The target in these notes is the H/ACA RNA-protein complex protein Gar1 from Acidianus, or possibly one domain of it, a partner in a machine that modifies RNA. The binder is a nanobody, a single antibody domain that reaches its target mainly through three loops, CDR1 to CDR3. Both chains are numbered sequentially from their first residue.

Target sequence: MTKINTFYLGTFYKQVLEDKWLIKASRDVDYTRHDPIGRIVLDSKGNRVGKVIDVIGNVQNPYALVIPITPSPPKGELYVEFPQRSKKVRRDRR

Starting binder sequence: QVQLVESGGGLVQPGRSLRLSCAASGYTFRYYSTAWYRQAPGKQRELVASIIGPSFTDYADSVKGRFTISRDNGKNTVYLQMNSLKPEDTAVYYCNVGIDNYWGQGTQVTVSS

Modelled complex:
Amino acid sequence: MTKINTFYLGTFYKQVLEDKWLIKASRDVDYTRHDPIGRIVLDSKGNRVGKVIDVIGNVQNPYALVIPITPSPPKGELYVEFPQRSKKVRRDRR
Amino acid sequence: QVQLVESGGGLVQPGRSLRLSCAASGYTFRYYSTAWYRQAPGKQRELVASIIGPSFTDYADSVKGRFTISRDNGKNTVYLQMNSLKPEDTAVYYCNVGIDNYWGQGTQVTVSS
Repeated sequence: MTKINTFYLGTFYKQVLEDKWLIKASRDVDYTRHDPIGRIVLDSKGNRVGKVIDVIGNVQNPYALVIPITPSPPKGELYVEFPQRSKKVRRDRR
Repeated sequence: QVQLVESGGGLVQPGRSLRLSCAASGYTFRYYSTAWYRQAPGKQRELVASIIGPSFTDYADSVKGRFTISRDNGKNTVYLQMNSLKPEDTAVYYCNVGIDNYWGQGTQVTVSS
């Protein structure tokens, strides 16, 4: 049994640039808290379906640009996979 | 401030059931993968069950078919339904959100005659 840490990315919005997906998130999704760039995209069944290459838009309309590894966009909610955290080192740096 | 609070533990006889709950405040379970761990006396904490999104679940072999993890997004709560309990299930059970390393305080489950 392997632990997978994930954060919500959004849902498929449209295909762009011939071969990429634009994923739309709701405005309460904060990509700056958990940066999805470079992360593997998972579907709601845990299958790897793509990789995030950019984030665009604004706080009201956040989007992720994804290179797909499957032939068609998955339906439903998409997530990004993060490495397992092995220790906590954060300190307030004022 | 994020808090995860487990509840539903207790002392039960073998073969009985319990349902554990993990309620979150300051944190939205819908957006994150969540897991249940357990730790028996003298043992390392072990992963028991995990849930990603609405229905992608996985289980330790020792609990498959007996335990079910689920999530109620409306109540912002994650559950562990534990059926057919055995003495070896005796442990403190913790809920965890691993991406930010949040842990609850744990709830004791004791299965004994």

All structures here are computer models, and every effect on binding was predicted from those modelled interfaces, not measured.

The starting design sat against the target's N-terminal stretch, Met1 to Tyr8, and neighboring loops. In CDR1, Tyr31 lay against the target's Phe7, Tyr8, Asp28 and Val29, while Ser33 hydrogen-bonded to Ile4 and Thr6. In CDR2, Ile52 touched the target's Ile4, Thr6 and Tyr79, and Phe56 covered Lys45 and Gly46. In CDR3, Asn96 hydrogen-bonded to the target's Lys3, Ile99 met His34 and Phe82, and Asp100 formed a salt bridge with Arg33.

Trial 1 tested Ile99Ser in CDR3. The edit is expected to reduce affinity sharply, so the starting design remained the best design so far. Ile99 had rested on the target's His34 and Phe82, and its backbone had hydrogen-bonded to Arg85. Ser99 could not be placed reliably in the model. A likely reason is that a small, polar side chain cannot replace the hydrophobic contact isoleucine made.

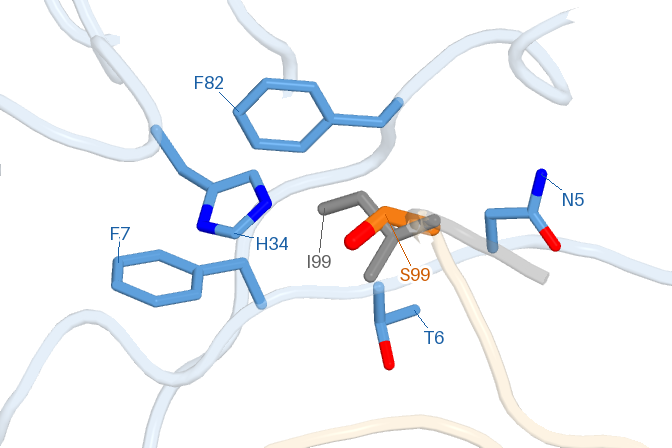
Close-up of Ile99Ser, with the old side chain gray, the new one orange and the target's residues, including His34 and Phe82, blue. These views use one predicted model apiece and draw its polar contacts as dashes; the text counts only contacts that most of the models share.

Trial 2 tested Ile52Phe in CDR2. This edit is expected to enhance affinity, and it became the best design so far. Ile52 had touched the target's Ile4, Thr6 and Tyr79; Phe52 kept Thr6 and Tyr79 and exchanged Ile4 for Gly46. Elsewhere, Tyr102 lost its hydrogen bond to the target's Arg33. The gain may reflect the larger aromatic ring, which suits a neighbor like Tyr79.

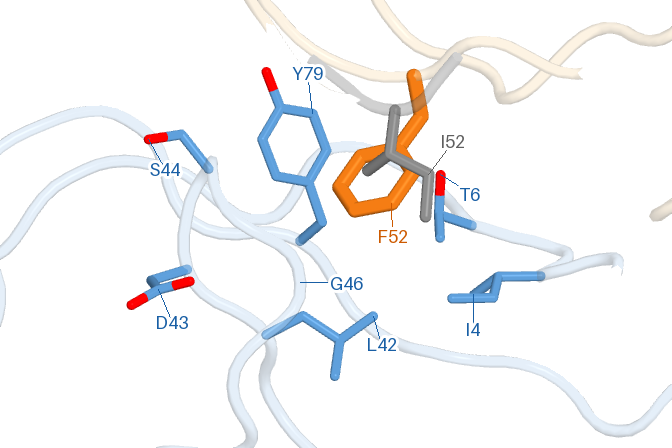
Close-up of Ile52Phe beside the target's Ile4, Thr6, Gly46 and Tyr79.

Trial 3 combined Ser50Tyr in CDR2 + Asn101Asp in CDR3. Together they are expected to enhance affinity, and both were carried forward in the best design so far. Ser50 had made only slight contact with the target's Met1. Tyr50 covered Met1, Lys3 and Ile4, and its side chain hydrogen-bonded to the backbone of Thr2. Asp101 came to rest against the target's Lys87, where Asn101 had made no lasting contact. Tyrosine's extra surface and aspartate's charge could each have helped, but the pair was not separated.

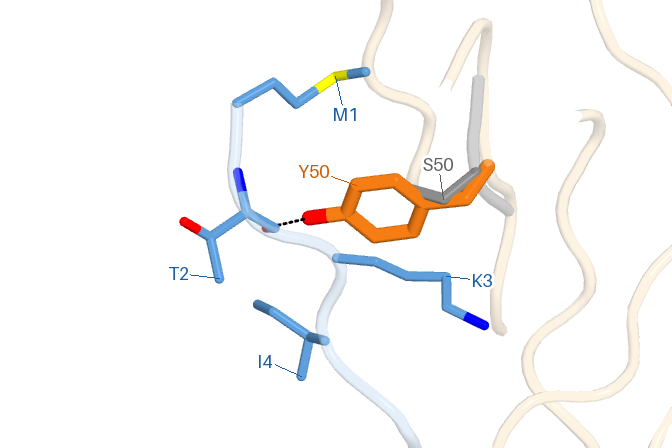
Close-up of Ser50Tyr with the target's Met1, Thr2, Lys3 and Ile4.

Trial 4 tested Tyr59Phe, at the edge of CDR2. It is expected to leave affinity about the same, so the best design so far was kept. Both Tyr59 and Phe59 only grazed the target's Met1. The edit removes a single hydroxyl, and with so little contact at stake, a flat result is unsurprising.

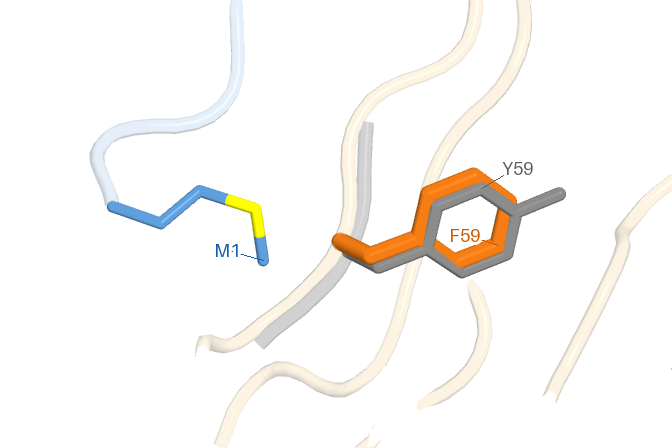
Close-up of Tyr59Phe near the target's Met1.

Trial 5 combined Tyr50Trp + Gly53Ser, both in CDR2. The pair is expected to reduce affinity sharply, and the best design so far stood. Trp50 kept every contact Tyr50 had made, with the target's Met1, Thr2, Lys3 and Ile4. Ser53 even gained a hydrogen bond to the backbone of Ser44. Yet Ser33, in CDR1, lost its packing on the target's Asn5 and Thr6 and a backbone-to-backbone hydrogen bond with Thr6. That loss fits the poor result, but the trial cannot say which edit caused it.

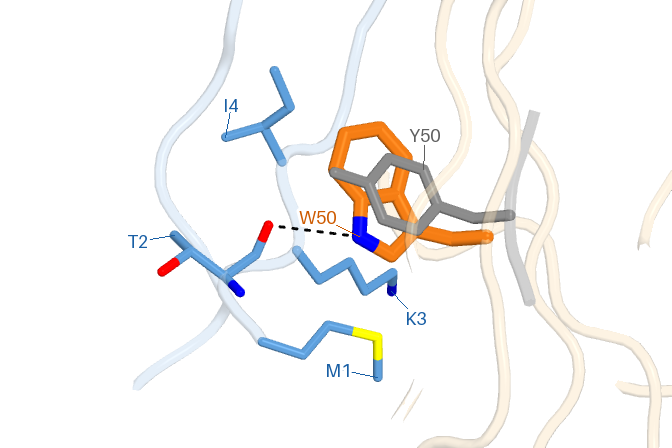
Close-up of Tyr50Trp with the target's Met1, Thr2, Lys3 and Ile4.

Trial 6 tested Arg30Lys in CDR1. Affinity is expected to stay about the same, so the edit was not carried forward. Arg30 had formed a salt bridge with the target's Glu77, whereas Lys30, though it has the same charge, held no steady contact. The salt bridge therefore seems to have contributed little to the prediction.

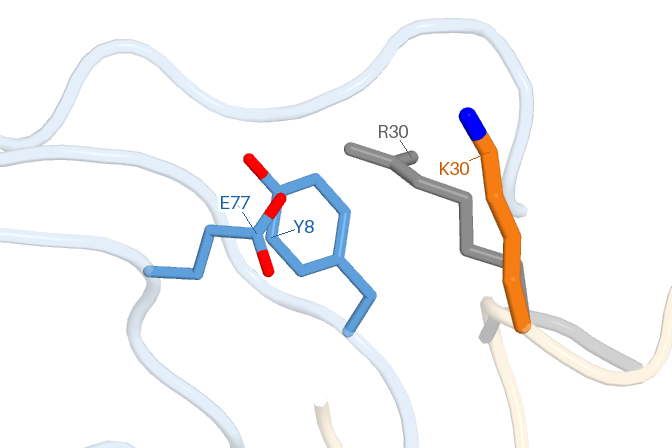
Close-up of Arg30Lys with the target's Tyr8 and Glu77.

Trial 7 tested Phe56Ala in CDR2. The edit is expected to reduce affinity, and the best design so far was unchanged. Phe56 had covered the target's Lys45 and Gly46; Ala56 reached only Lys45. Phe52 picked up contacts with Leu42 and Gly46, but these did not make up the difference. The simplest inference is that alanine is too small to replace the buried surface of the ring.

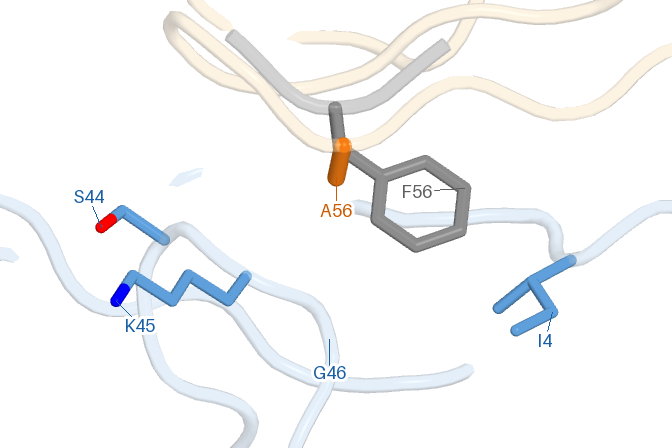
Close-up of Phe56Ala with the target's Ile4, Ser44, Lys45 and Gly46.

Trial 8 tested Gly53Glu in CDR2. It is expected to reduce affinity sharply, leaving the best design so far in place. Gly53 had sat close to the target's Tyr79 with little real contact, and Glu53 had no dependable position in the model. Glycine has no side chain, so the tight space here may simply not admit a long, charged one.

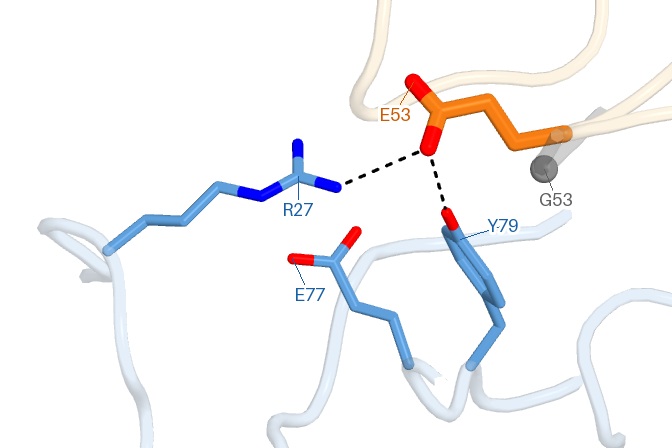
Close-up of Gly53Glu with the target's Arg27, Glu77 and Tyr79.

Trial 9 tested Gly98Leu in CDR3. A large loss of affinity is expected, and the best design so far was retained. Gly98 had only brushed the target's Lys3 and Asn5, while Leu98 packed against both. The cost appeared nearby: Asn96 lost its hydrogen bond to Lys3, and Asp100 lost one to His34. The added bulk probably disturbed the better-placed residues around it.

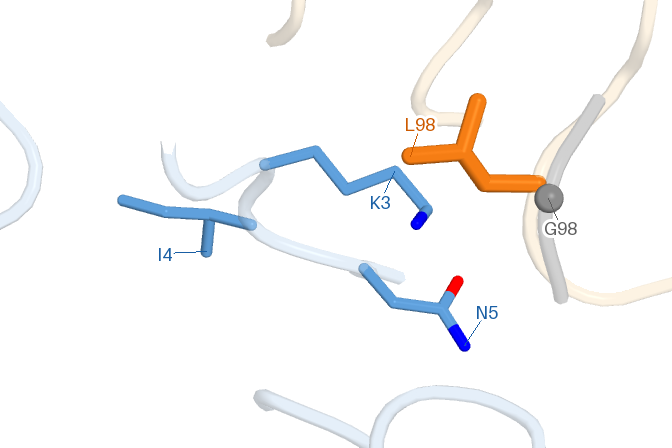
Close-up of Gly98Leu with the target's Lys3, Ile4 and Asn5.

Trial 10 combined Tyr50Ser + Pro54Asp in CDR2. Together they are expected to reduce affinity, so neither was kept. Ser50 retained only faint contact with the target's Met1 and Lys3, and lost the hydrogen bond to the backbone of Thr2. Asp54 exchanged Pro54's packing on Ser44 for a hydrogen bond to it. The shrunken contact at position 50 is a plausible cause, though Pro54Asp may share the blame.

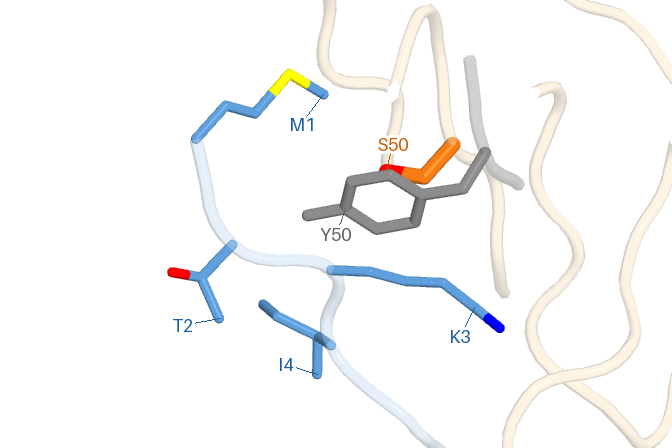
Close-up of Tyr50Ser with the target's Met1, Thr2, Lys3 and Ile4.

Trial 11 tested Ile99Val in CDR3. It is expected to enhance affinity, and became the best design so far. Ile99 had by now been touching the target's Phe7, His34 and Phe82. Val99 kept His34 and Phe82, gave up Phe7, and added Asn5 and Thr6. Valine stays hydrophobic but is slightly smaller, which may let it settle better here.

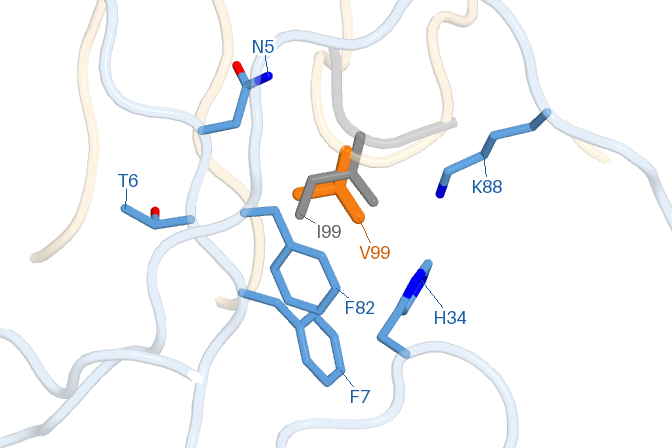
Close-up of Ile99Val with the target's Asn5, Thr6, Phe7, His34 and Phe82.

Trial 12 tested Gly53Ile in CDR2. The edit is expected to reduce affinity sharply, and the best design so far held. Ile53 gained contacts with the target's Leu42, Ser44 and Tyr79, but Tyr50 lost Ile4 and Phe52 lost Tyr79. It seems the bulky newcomer took space at the expense of its neighbors.

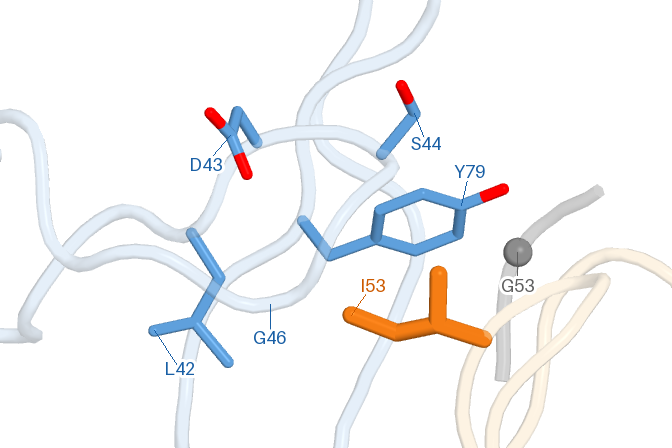
Close-up of Gly53Ile with the target's Leu42, Ser44, Gly46 and Tyr79.

Trial 13 tested Tyr31Lys in CDR1. This too is expected to reduce affinity sharply, so Tyr31 stayed. Lys31 formed a salt bridge with the target's Asp28 and kept the backbone hydrogen bond with Tyr8, but it lost the packing on Phe7 and Val29. The new charge pairing apparently could not pay for the missing aromatic surface.

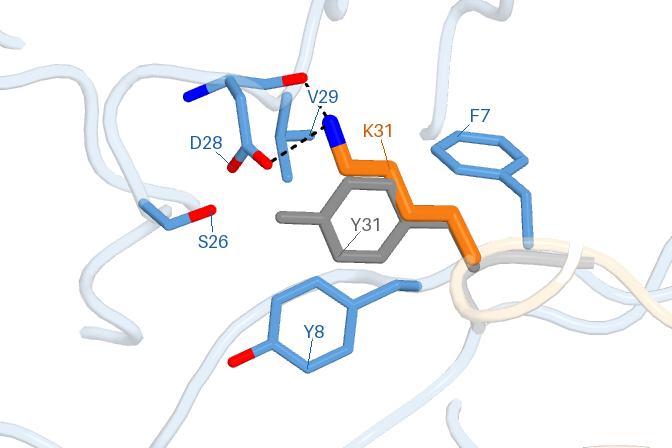
Close-up of Tyr31Lys with the target's Phe7, Tyr8, Asp28 and Val29.

Trial 14 combined Gly53Val + Tyr59Ser in CDR2. The pair is expected to reduce affinity sharply and was not carried forward. Val53 packed on the target's Ser44, Lys45 and Tyr79, while Ser59, like Tyr59, barely met Met1. Phe52 lost Tyr79, Tyr50 lost Ile4, and Tyr32 lost a hydrogen bond to His34. Crowding at position 53 is the likelier cause, but Tyr59Ser was not tested alone.

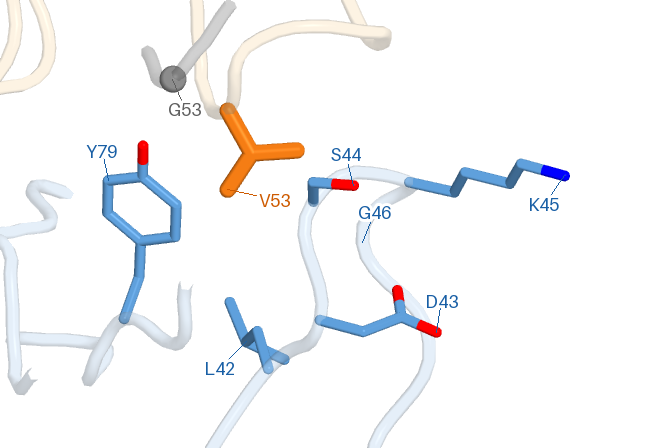
Close-up of Gly53Val with the target's Leu42, Ser44, Lys45 and Tyr79.

Trial 15 combined Asn96Ser + Asp101Asn in CDR3. Affinity is expected to fall sharply, and the best design so far remained. Asn96 had hydrogen-bonded to the target's Lys3, and Ser96 made no steady contact. Neither Asp101 nor Asn101 held one in these models. Losing the bond to Lys3 is the clearest change, although the two edits were not separated.

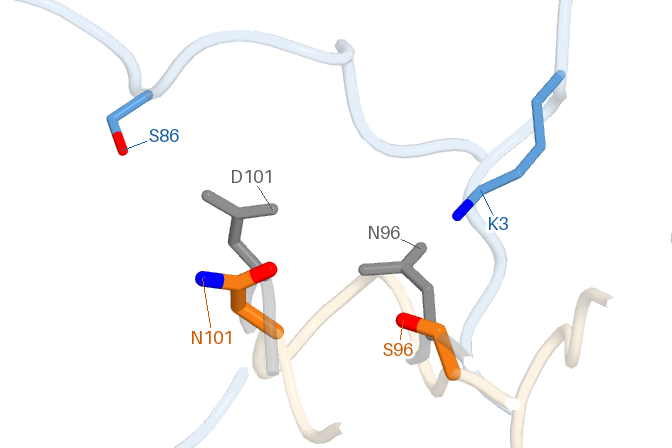
Close-up of Asn96Ser and Asp101Asn with the target's Lys3 and Ser86.

Trial 16 tested Phe52Ile in CDR2, reversing the edit of trial 2. It is expected to reduce affinity, so Phe52 stayed. Ile52 kept the target's Thr6 and Tyr79 and even added Ile4, so the number of neighbors does not explain the result. As before, an aromatic side chain appears to suit this spot better than a branched aliphatic one.

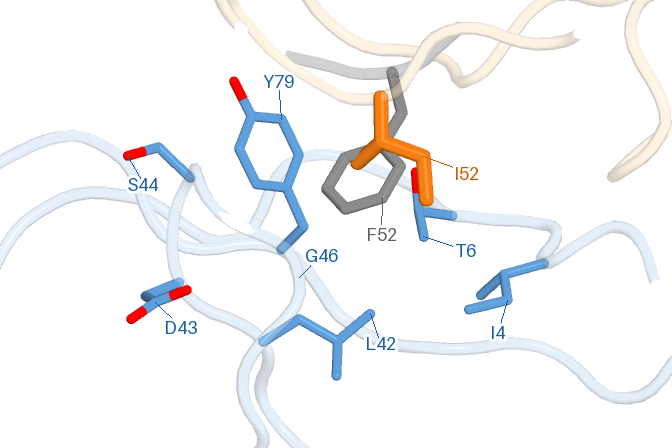
Close-up of Phe52Ile with the target's Ile4, Thr6, Gly46 and Tyr79.

The overall best was therefore the design from trial 11, carrying Ile52Phe, Ser50Tyr, Asn101Asp and Ile99Val. Its affinity is expected to be much higher than the starting design's.

Final binder sequence: QVQLVESGGGLVQPGRSLRLSCAASGYTFRYYSTAWYRQAPGKQRELVAYIFGPSFTDYADSVKGRFTISRDNGKNTVYLQMNSLKPEDTAVYYCNVGVDDYWGQGTQVTVSS

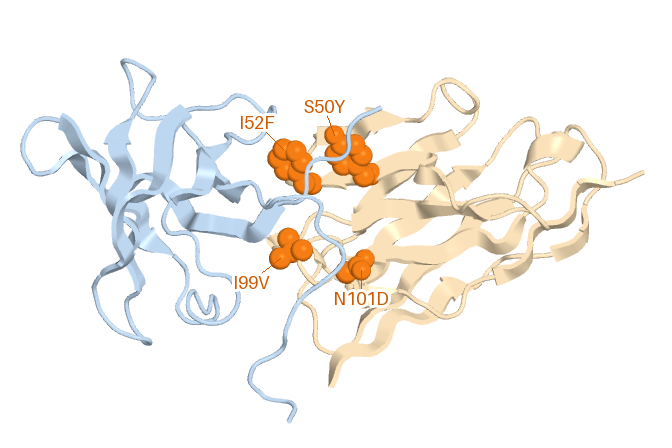
The whole final complex, target pale blue and binder pale orange, with the side chains that differ from the start as orange spheres.

For this target, the predictions favor aromatic side chains across CDR1 and CDR2: Tyr31 against Phe7 and Val29, Phe52 against Thr6 and Tyr79, and Phe56 over Lys45 and Gly46. Tyrosine also looks best at position 50, though every edit there came with a partner. Position 99 calls for a compact hydrophobic residue, with valine ahead of isoleucine and serine far behind. Positions 53 and 98 are best left as glycine, since larger side chains did badly even when they gained contacts. Asn96 is probably worth keeping for its bond to Lys3. Positions 30 and 59 tolerated conservative edits. Asp100, with its salt bridge to Arg33, and Ser33, with its hydrogen bonds to Thr6, look useful but were never edited. The broader lesson is to avoid trading well-packed aromatic surface for charge, and to check what a new contact costs its neighbors.